User: The target is a winged helix-turn-helix transcriptional regulator: MPDIFQILADPTRRRLVDALRGGERSVGELVEAVDIGQPGVSRQLGILEDARFVVVRPEGRRRLYALRPEPFRELDDWMTGYRGMWEARLDRFAVELDRRGRTRAKHREEGK

The starting minibinder is: SFSNISKKEFVEGFWEIVPPEDDEFFKGFSEEQRERAAYIFVYLLPRISPGYFKSKNLKRLIKKAKEFQ

Folding the sequences together gives this model.
């Protein structure tokens, strides 16, 4: 089963997901949202569809793409259930990165 | 400030605070999955929980995670 982080590691796929947050979009509308041509957009949409991140709904002669909520809902449900704990964890994470940044700056100065 | 933090240091720091075996969502992630998850998870915070953007530290983390894209 493809994981959400592997699927969304690609910047183009993230831009497509962002474009679909506001509702259904045609391929033409999605092509305007990314910096690759229609064949590339269609390929990325196929990857998202195979991973069940999007669904396709016919509308006359057009195909409309929409996000499936399930992959995002599962992560959101987990986060919401532990919101206070996650805020504390992420705050500690930022403090730790500040500490490491100071150590690396000191090491770089000593090395030069 | 952590403007000079590498991707490797970001990933290592994240998992030191959030051990993978302690969280149902991350349980069983491979080393490769953990690498991607550390910064993609932070990148996804605005989409998951918009209220998290109130903290200055969360905004800094999100900005840094975007640099690894």
């Amino acid at each position: 089963m493809p994981d959400i982080f592997q699927i969304l590691a690609d910047p183009t796929r993230r831009r497509l997901v962002d474009a679909l947050r506001g509702g259904e979009r045609s391929v033409g509308e999605l092509v305007e949202a990314v910096d690759i041509g229609q064949p590339g957009v269609s390929r990325q949409l196929g990857i998202l569809e195979d991973a069940r991140f999007v669904v396709v709904r016919p509308e006359g002669r057009r195909r409309l793409y929409a996000l499936r909520p399930e992959p995002f809902r599962e992560l959101d449900d987990w986060m919401t259930g532990y919101r206070g704990m996650w805020e504390a964890r992420l705050d500690r994470f930022a403090v730790e990165l500040d500490r490491r940044g100071r150590t690396r700056a000191k090491h770089r100065e000593e090395g030069k | 400030s952590f403007s000079n933090i590498s991707k490797k240091e970001f990933v290592e720091g994240f998992w030191e605070i959030v051990p993978p075996e302690d969280d149902e969502f991350f349980k069983g992630f491979s080393e490769e999955q953990r690498e991607r998850a550390a910064y993609i998870f932070v990148y996804l915070l605005p989409r998951i929980s918009p209220g998290y953007f109130k903290s200055k530290n969360l905004k800094r983390l999100i900005k840094k995670a975007k640099e690894f894209q």

How does it sit?

Advisor: The binder's second and third helices cover a hydrophobic patch around target Phe5, Trp78 and Met79. Its N-terminal region and first and fourth helices meet the target helix bearing Phe93 and Leu97. These structures and all the binding outcomes are computer predictions, not measurements. Each candidate is compared with the template, the best design so far.

User: Binder Arg36 pairs with target Asp3 and touches Gln6. How is a candidate with glutamate in place of Arg36 expected to bind?

Advisor: About as well as the template, in the prediction. Glu36 pairs with target Arg14 instead, so one salt bridge may simply offset the other. The template stays.

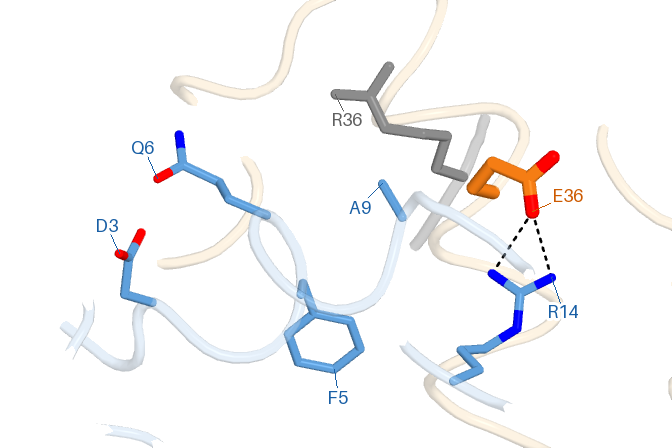
Glutamate (orange) in place of Arg36 (gray), with target Asp3, Gln6 and Arg14 (blue). In every panel, a dashed line is a polar contact in that particular model; the description keeps to bonds found in a majority of the models.

User: Binder Asp23 touches target Trp78 and forms a salt bridge with Arg89. Would lysine in place of Asp23 raise or lower predicted binding?

Advisor: It is expected to lower it. No reliable pose emerges, plausibly because a positive charge near target Arg89 turns attraction into repulsion.

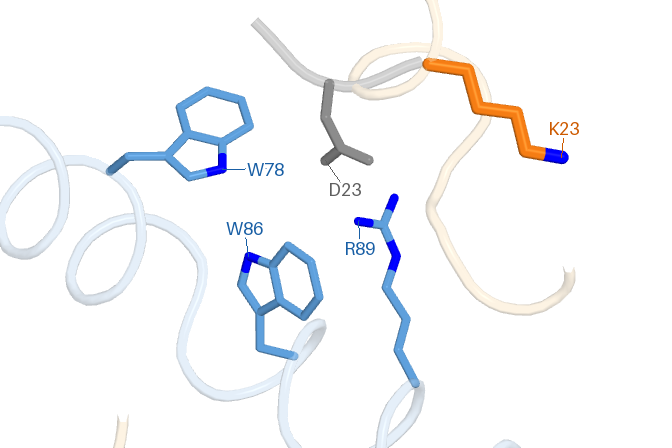
Lysine in place of Asp23, overlaid on the template's pose, with target Trp78 and Arg89.

User: Binder Gly13 grazes target Phe93 and Arg100. Is alanine in place of Gly13 predicted to make a stronger or weaker binder?

Advisor: Neither; predicted binding is comparable. Ala13 rests against target Phe93, but one methyl group probably adds little.

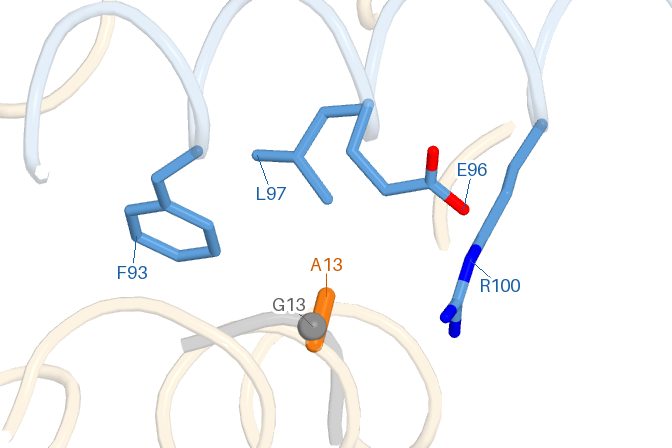
Alanine in place of Gly13, with target Phe93 and Arg100.

User: Binder Phe2 lies against target Ala94, Leu97 and Asp98. With tryptophan in place of Phe2, would computed binding remain the same?

Advisor: Yes, roughly, as modelled. Trp2 keeps those contacts and hydrogen-bonds to target Asp98, but binder Ser1 loses its own bond to that residue, perhaps cancelling the gain.

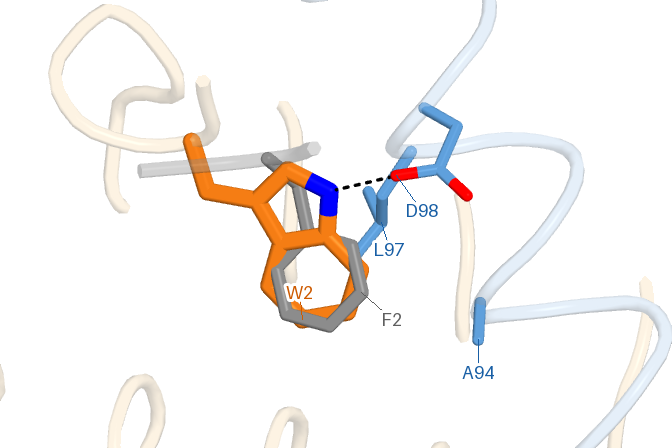
Tryptophan in place of Phe2, with target Ala94, Leu97 and Asp98.

User: Binder Ile5 nestles against target Leu97 and Arg100. Is glutamine in place of Ile5 a help, a hindrance or neither?

Advisor: A predicted hindrance. The binder finds no dependable placement; a polar amide presumably covers target Leu97 poorly.

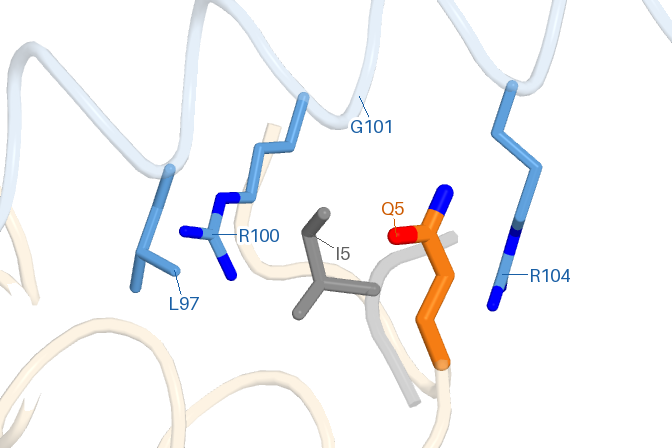
Glutamine in place of Ile5, overlaid on the template's pose, with target Leu97 and Arg100.

User: Binder Glu24 has no lasting target contact. Which is predicted to bind more strongly, the template or a candidate with glutamine in place of Glu24?

Advisor: Their computed binding looks equivalent. Gln24 only brushes target Tyr82, so this charge seems unimportant.

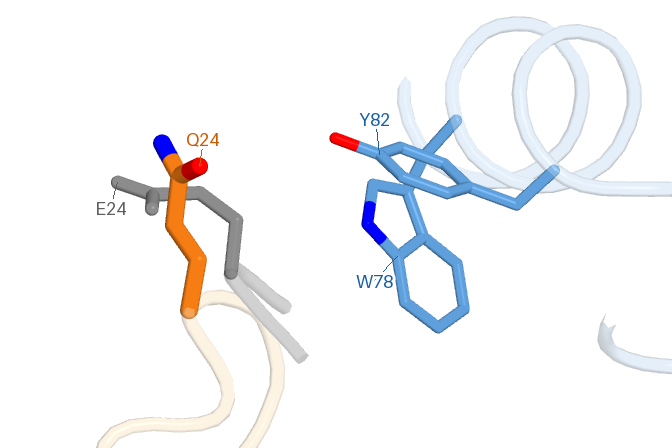
Glutamine in place of Glu24, with target Trp78 and Tyr82.

User: Binder Phe25 sits against target Phe5, Leu75 and Trp78. How does a candidate with glutamine in place of Phe25 compare?

Advisor: It is predicted to bind more weakly. Its pose is uncertain, and glutamine probably cannot replace a ring among these hydrophobic side chains.

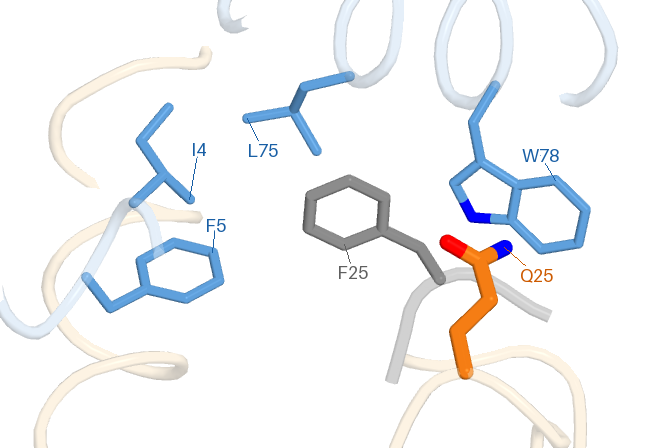
Glutamine in place of Phe25, overlaid on the template's pose, with target Phe5, Leu75 and Trp78.

User: Binder Asn57 hydrogen-bonds to target Asp91 and touches Ala94. Would arginine in place of Asn57 raise or lower modelled binding?

Advisor: Neither is expected. Arg57 forms a salt bridge with target Asp91 and touches Ala94 and Val95, apparently an even trade for the hydrogen bond.

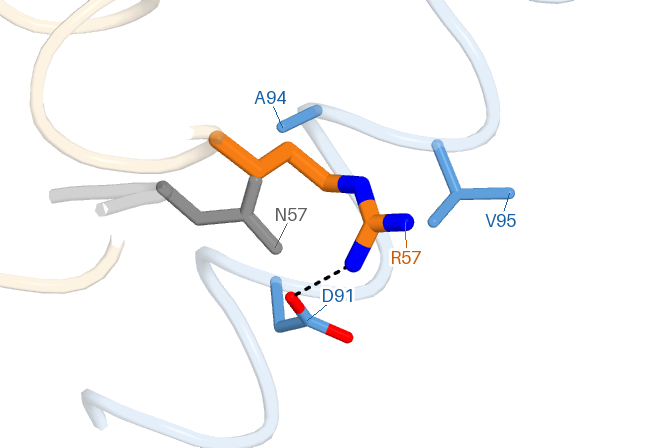
Arginine in place of Asn57, with target Asp91, Ala94 and Val95.

User: Binder Phe10 presses against target Phe93 and Leu97. Would you expect a stronger or weaker binder with isoleucine in place of Phe10?

Advisor: Weaker, by prediction, and without a trustworthy pose. Isoleucine is hydrophobic too, so the ring's reach or flat shape probably matters.

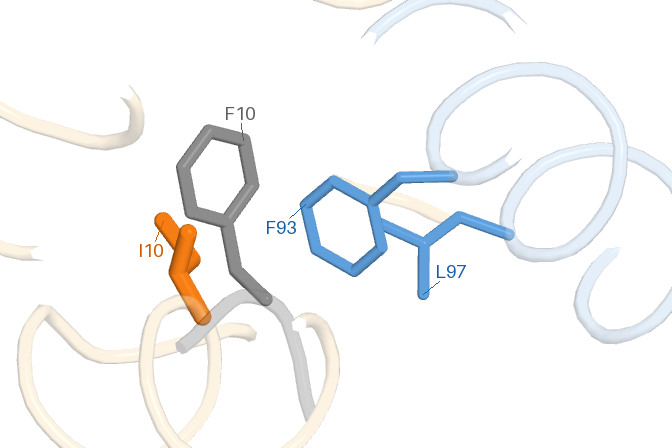
Isoleucine in place of Phe10, with target Phe93 and Leu97.

User: Binder Leu61 contacts target Leu90, Phe93 and Ala94. Would predicted binding hold steady with glutamine in place of Leu61?

Advisor: No, it is expected to decrease. The placement becomes unreliable, perhaps because burying an amide against nonpolar residues costs it its hydrogen bonds to water.

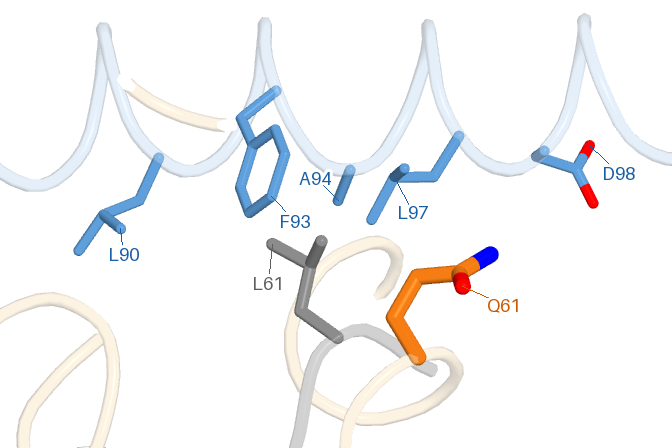
Glutamine in place of Leu61, with target Leu90, Phe93 and Ala94.

User: Binder Ser6 just skims target Arg104. What is your verdict on tyrosine in place of Ser6?

Advisor: A hindrance to predicted binding, with no settled pose. Such a faint contact doesn't explain this; the bulky ring might disturb the binder's own loop.

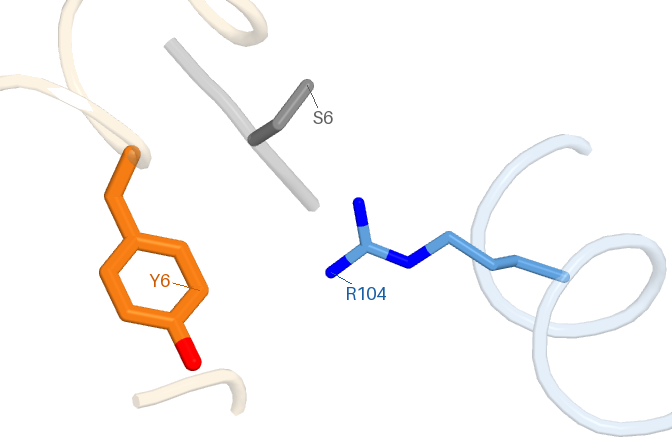
Tyrosine in place of Ser6, overlaid on the template's pose, with target Arg104.

User: Back to binder Phe2, against target Ala94, Leu97 and Asp98. How does lysine in place of Phe2 rank against the template?

Advisor: The template is predicted to bind more strongly. The candidate lacks a convincing pose, although lysine could in principle pair with target Asp98. Since tryptophan is tolerated, a broad hydrophobic face seems to be what counts.

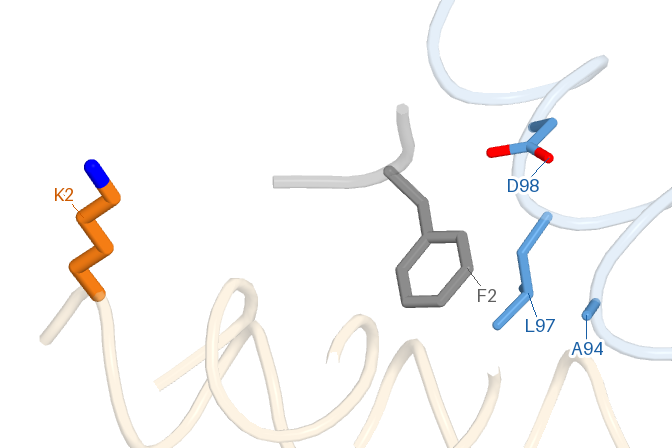
Lysine in place of Phe2, overlaid on the template's pose, with target Ala94, Leu97 and Asp98.

User: Binder Phe25, again, contacts target Phe5, Leu75 and Trp78. Describe the expected binding with tryptophan in place of Phe25.

Advisor: Modelled binding matches the template's. Trp25 retains those partners and reaches target Glu74. Given the glutamine result, a ring seems useful here, but enlarging it gains nothing. The starting design remains the template.

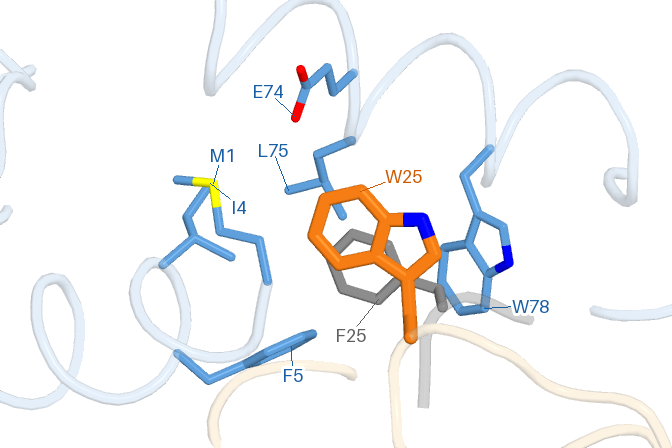
Tryptophan in place of Phe25, with target Phe5, Glu74, Leu75 and Trp78.

User: Binder Asp22 makes no consistent target contact. Would histidine in place of Asp22 raise or lower computed binding?

Advisor: Raise it, the prediction says. His22 tucks against target Trp78, Tyr82 and Trp86 and hydrogen-bonds to Trp86, while nearby binder Ile17 and Pro19 gain contacts. A polar ring likely suits this aromatic cluster better than a carboxylate. This candidate becomes the template.

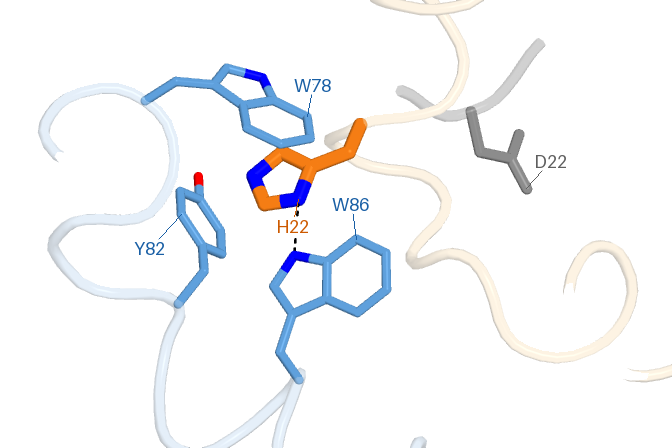
Histidine in place of Asp22, the old binder overlaid on the new pose, with target Trp78, Tyr82 and Trp86.

User: Binder Ile40 now leans on target Phe5 and Ala9. Is tyrosine in place of Ile40 expected to make a stronger or weaker binder?

Advisor: A far weaker one, as computed. No credible pose remains, suggesting too little room for tyrosine against this target helix.

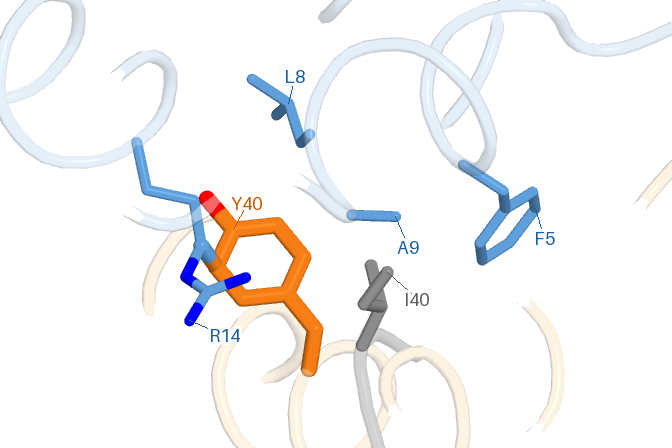
Tyrosine in place of Ile40, with target Phe5 and Ala9.

User: Binder Ser49 hydrogen-bonds to target Asp76 and Arg83. Would modelled binding remain the same with leucine in place of Ser49?

Advisor: No, it is predicted to increase. Leu49 has no steady target contact, so its own contacts don't explain the gain. The binder may settle differently, since its His22 now reaches target Met79 and its Ile40 reaches target Ile4. This mutation joins His22 in the template.

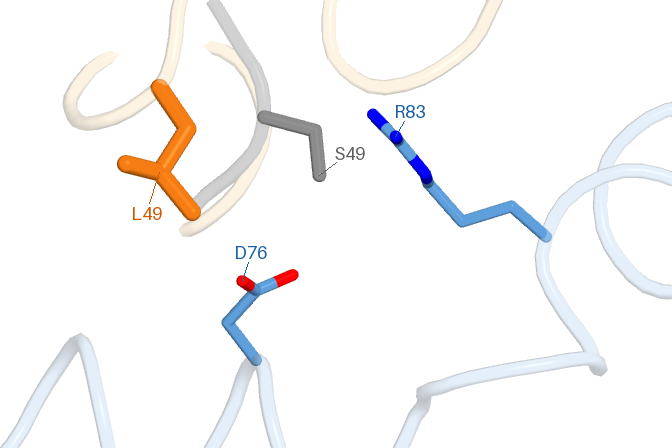
Leucine in place of Ser49, with target Asp76 and Arg83.

User: Binder Tyr52 lies against target Asp76, Met79 and Arg83, hydrogen-bonding to Asp76 and, through backbone, to Arg83. Does histidine in place of Tyr52 help or hinder?

Advisor: It greatly hinders predicted binding. His52 keeps both hydrogen bonds but no longer packs against target Met79 or Arg83, so the larger ring's coverage probably matters.

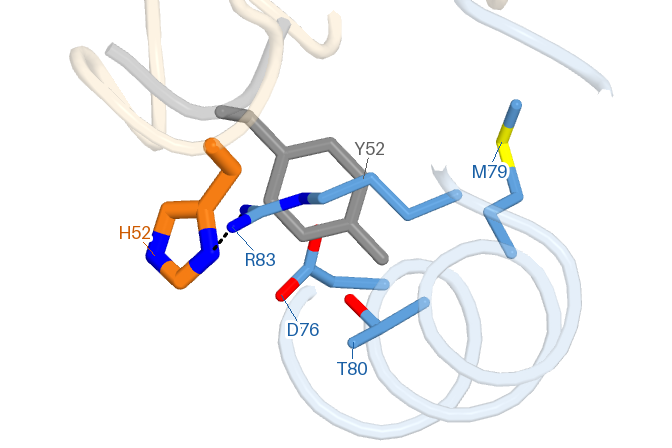
Histidine in place of Tyr52, with target Asp76, Met79 and Arg83.

User: In this template, binder Arg36 touches only target Ala9. Which is expected to bind more strongly, the template or a candidate with glutamate in place of Arg36?

Advisor: The candidate, by a large predicted margin. Glu36 touches target Ala9 and Pro11 and forms a salt bridge with Arg14. Earlier this mutation sacrificed a bridge to target Asp3; here there is none to lose, which may explain the difference. It is carried forward.

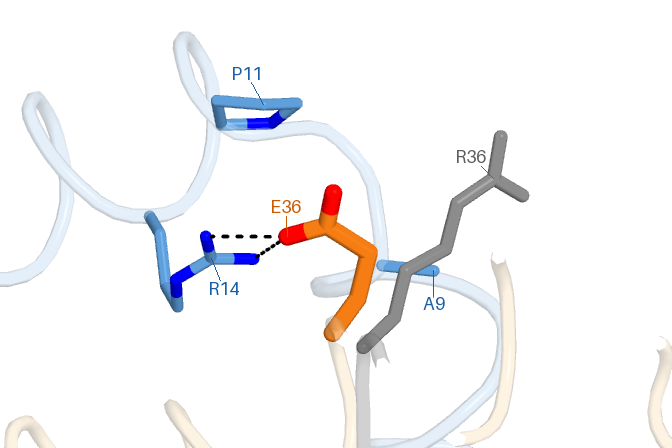
Glutamate in place of Arg36, with target Ala9, Pro11 and Arg14.

User: Which design is best overall?

Advisor: The one combining His22, Glu36 and Leu49, predicted to bind far better than the start: SFSNISKKEFVEGFWEIVPPEHDEFFKGFSEEQREEAAYIFVYLLPRILPGYFKSKNLKRLIKKAKEFQ

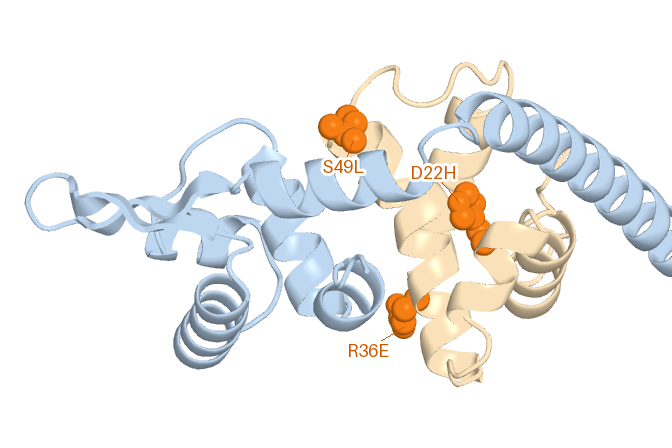
The final complex, target pale blue and binder pale orange, with side chains that differ from the start as orange spheres.

User: What does this target want from a binder?

Advisor: The predictions favor hydrophobic cover in two regions. Along target Leu90 to Leu97, that means aromatic rings at binder positions 2 and 10, with Ile5 and Leu61. Around target Phe5, Trp78 and Met79, it means a ring at binder position 25, compact Ile40 and Tyr52.

They also favor binder His22 in the target's aromatic cluster and, for unclear reasons, Leu49. With those present, binder Glu36 opposite target Arg14 brings a large computed gain, so a neutral mutation can deserve another look once the template changes.

They argue against polar replacements at binder positions 2, 5, 25 and 61, smaller side chains at 10 and 52, tyrosine at 6 or 40, and a positive charge at 23, near target Arg89.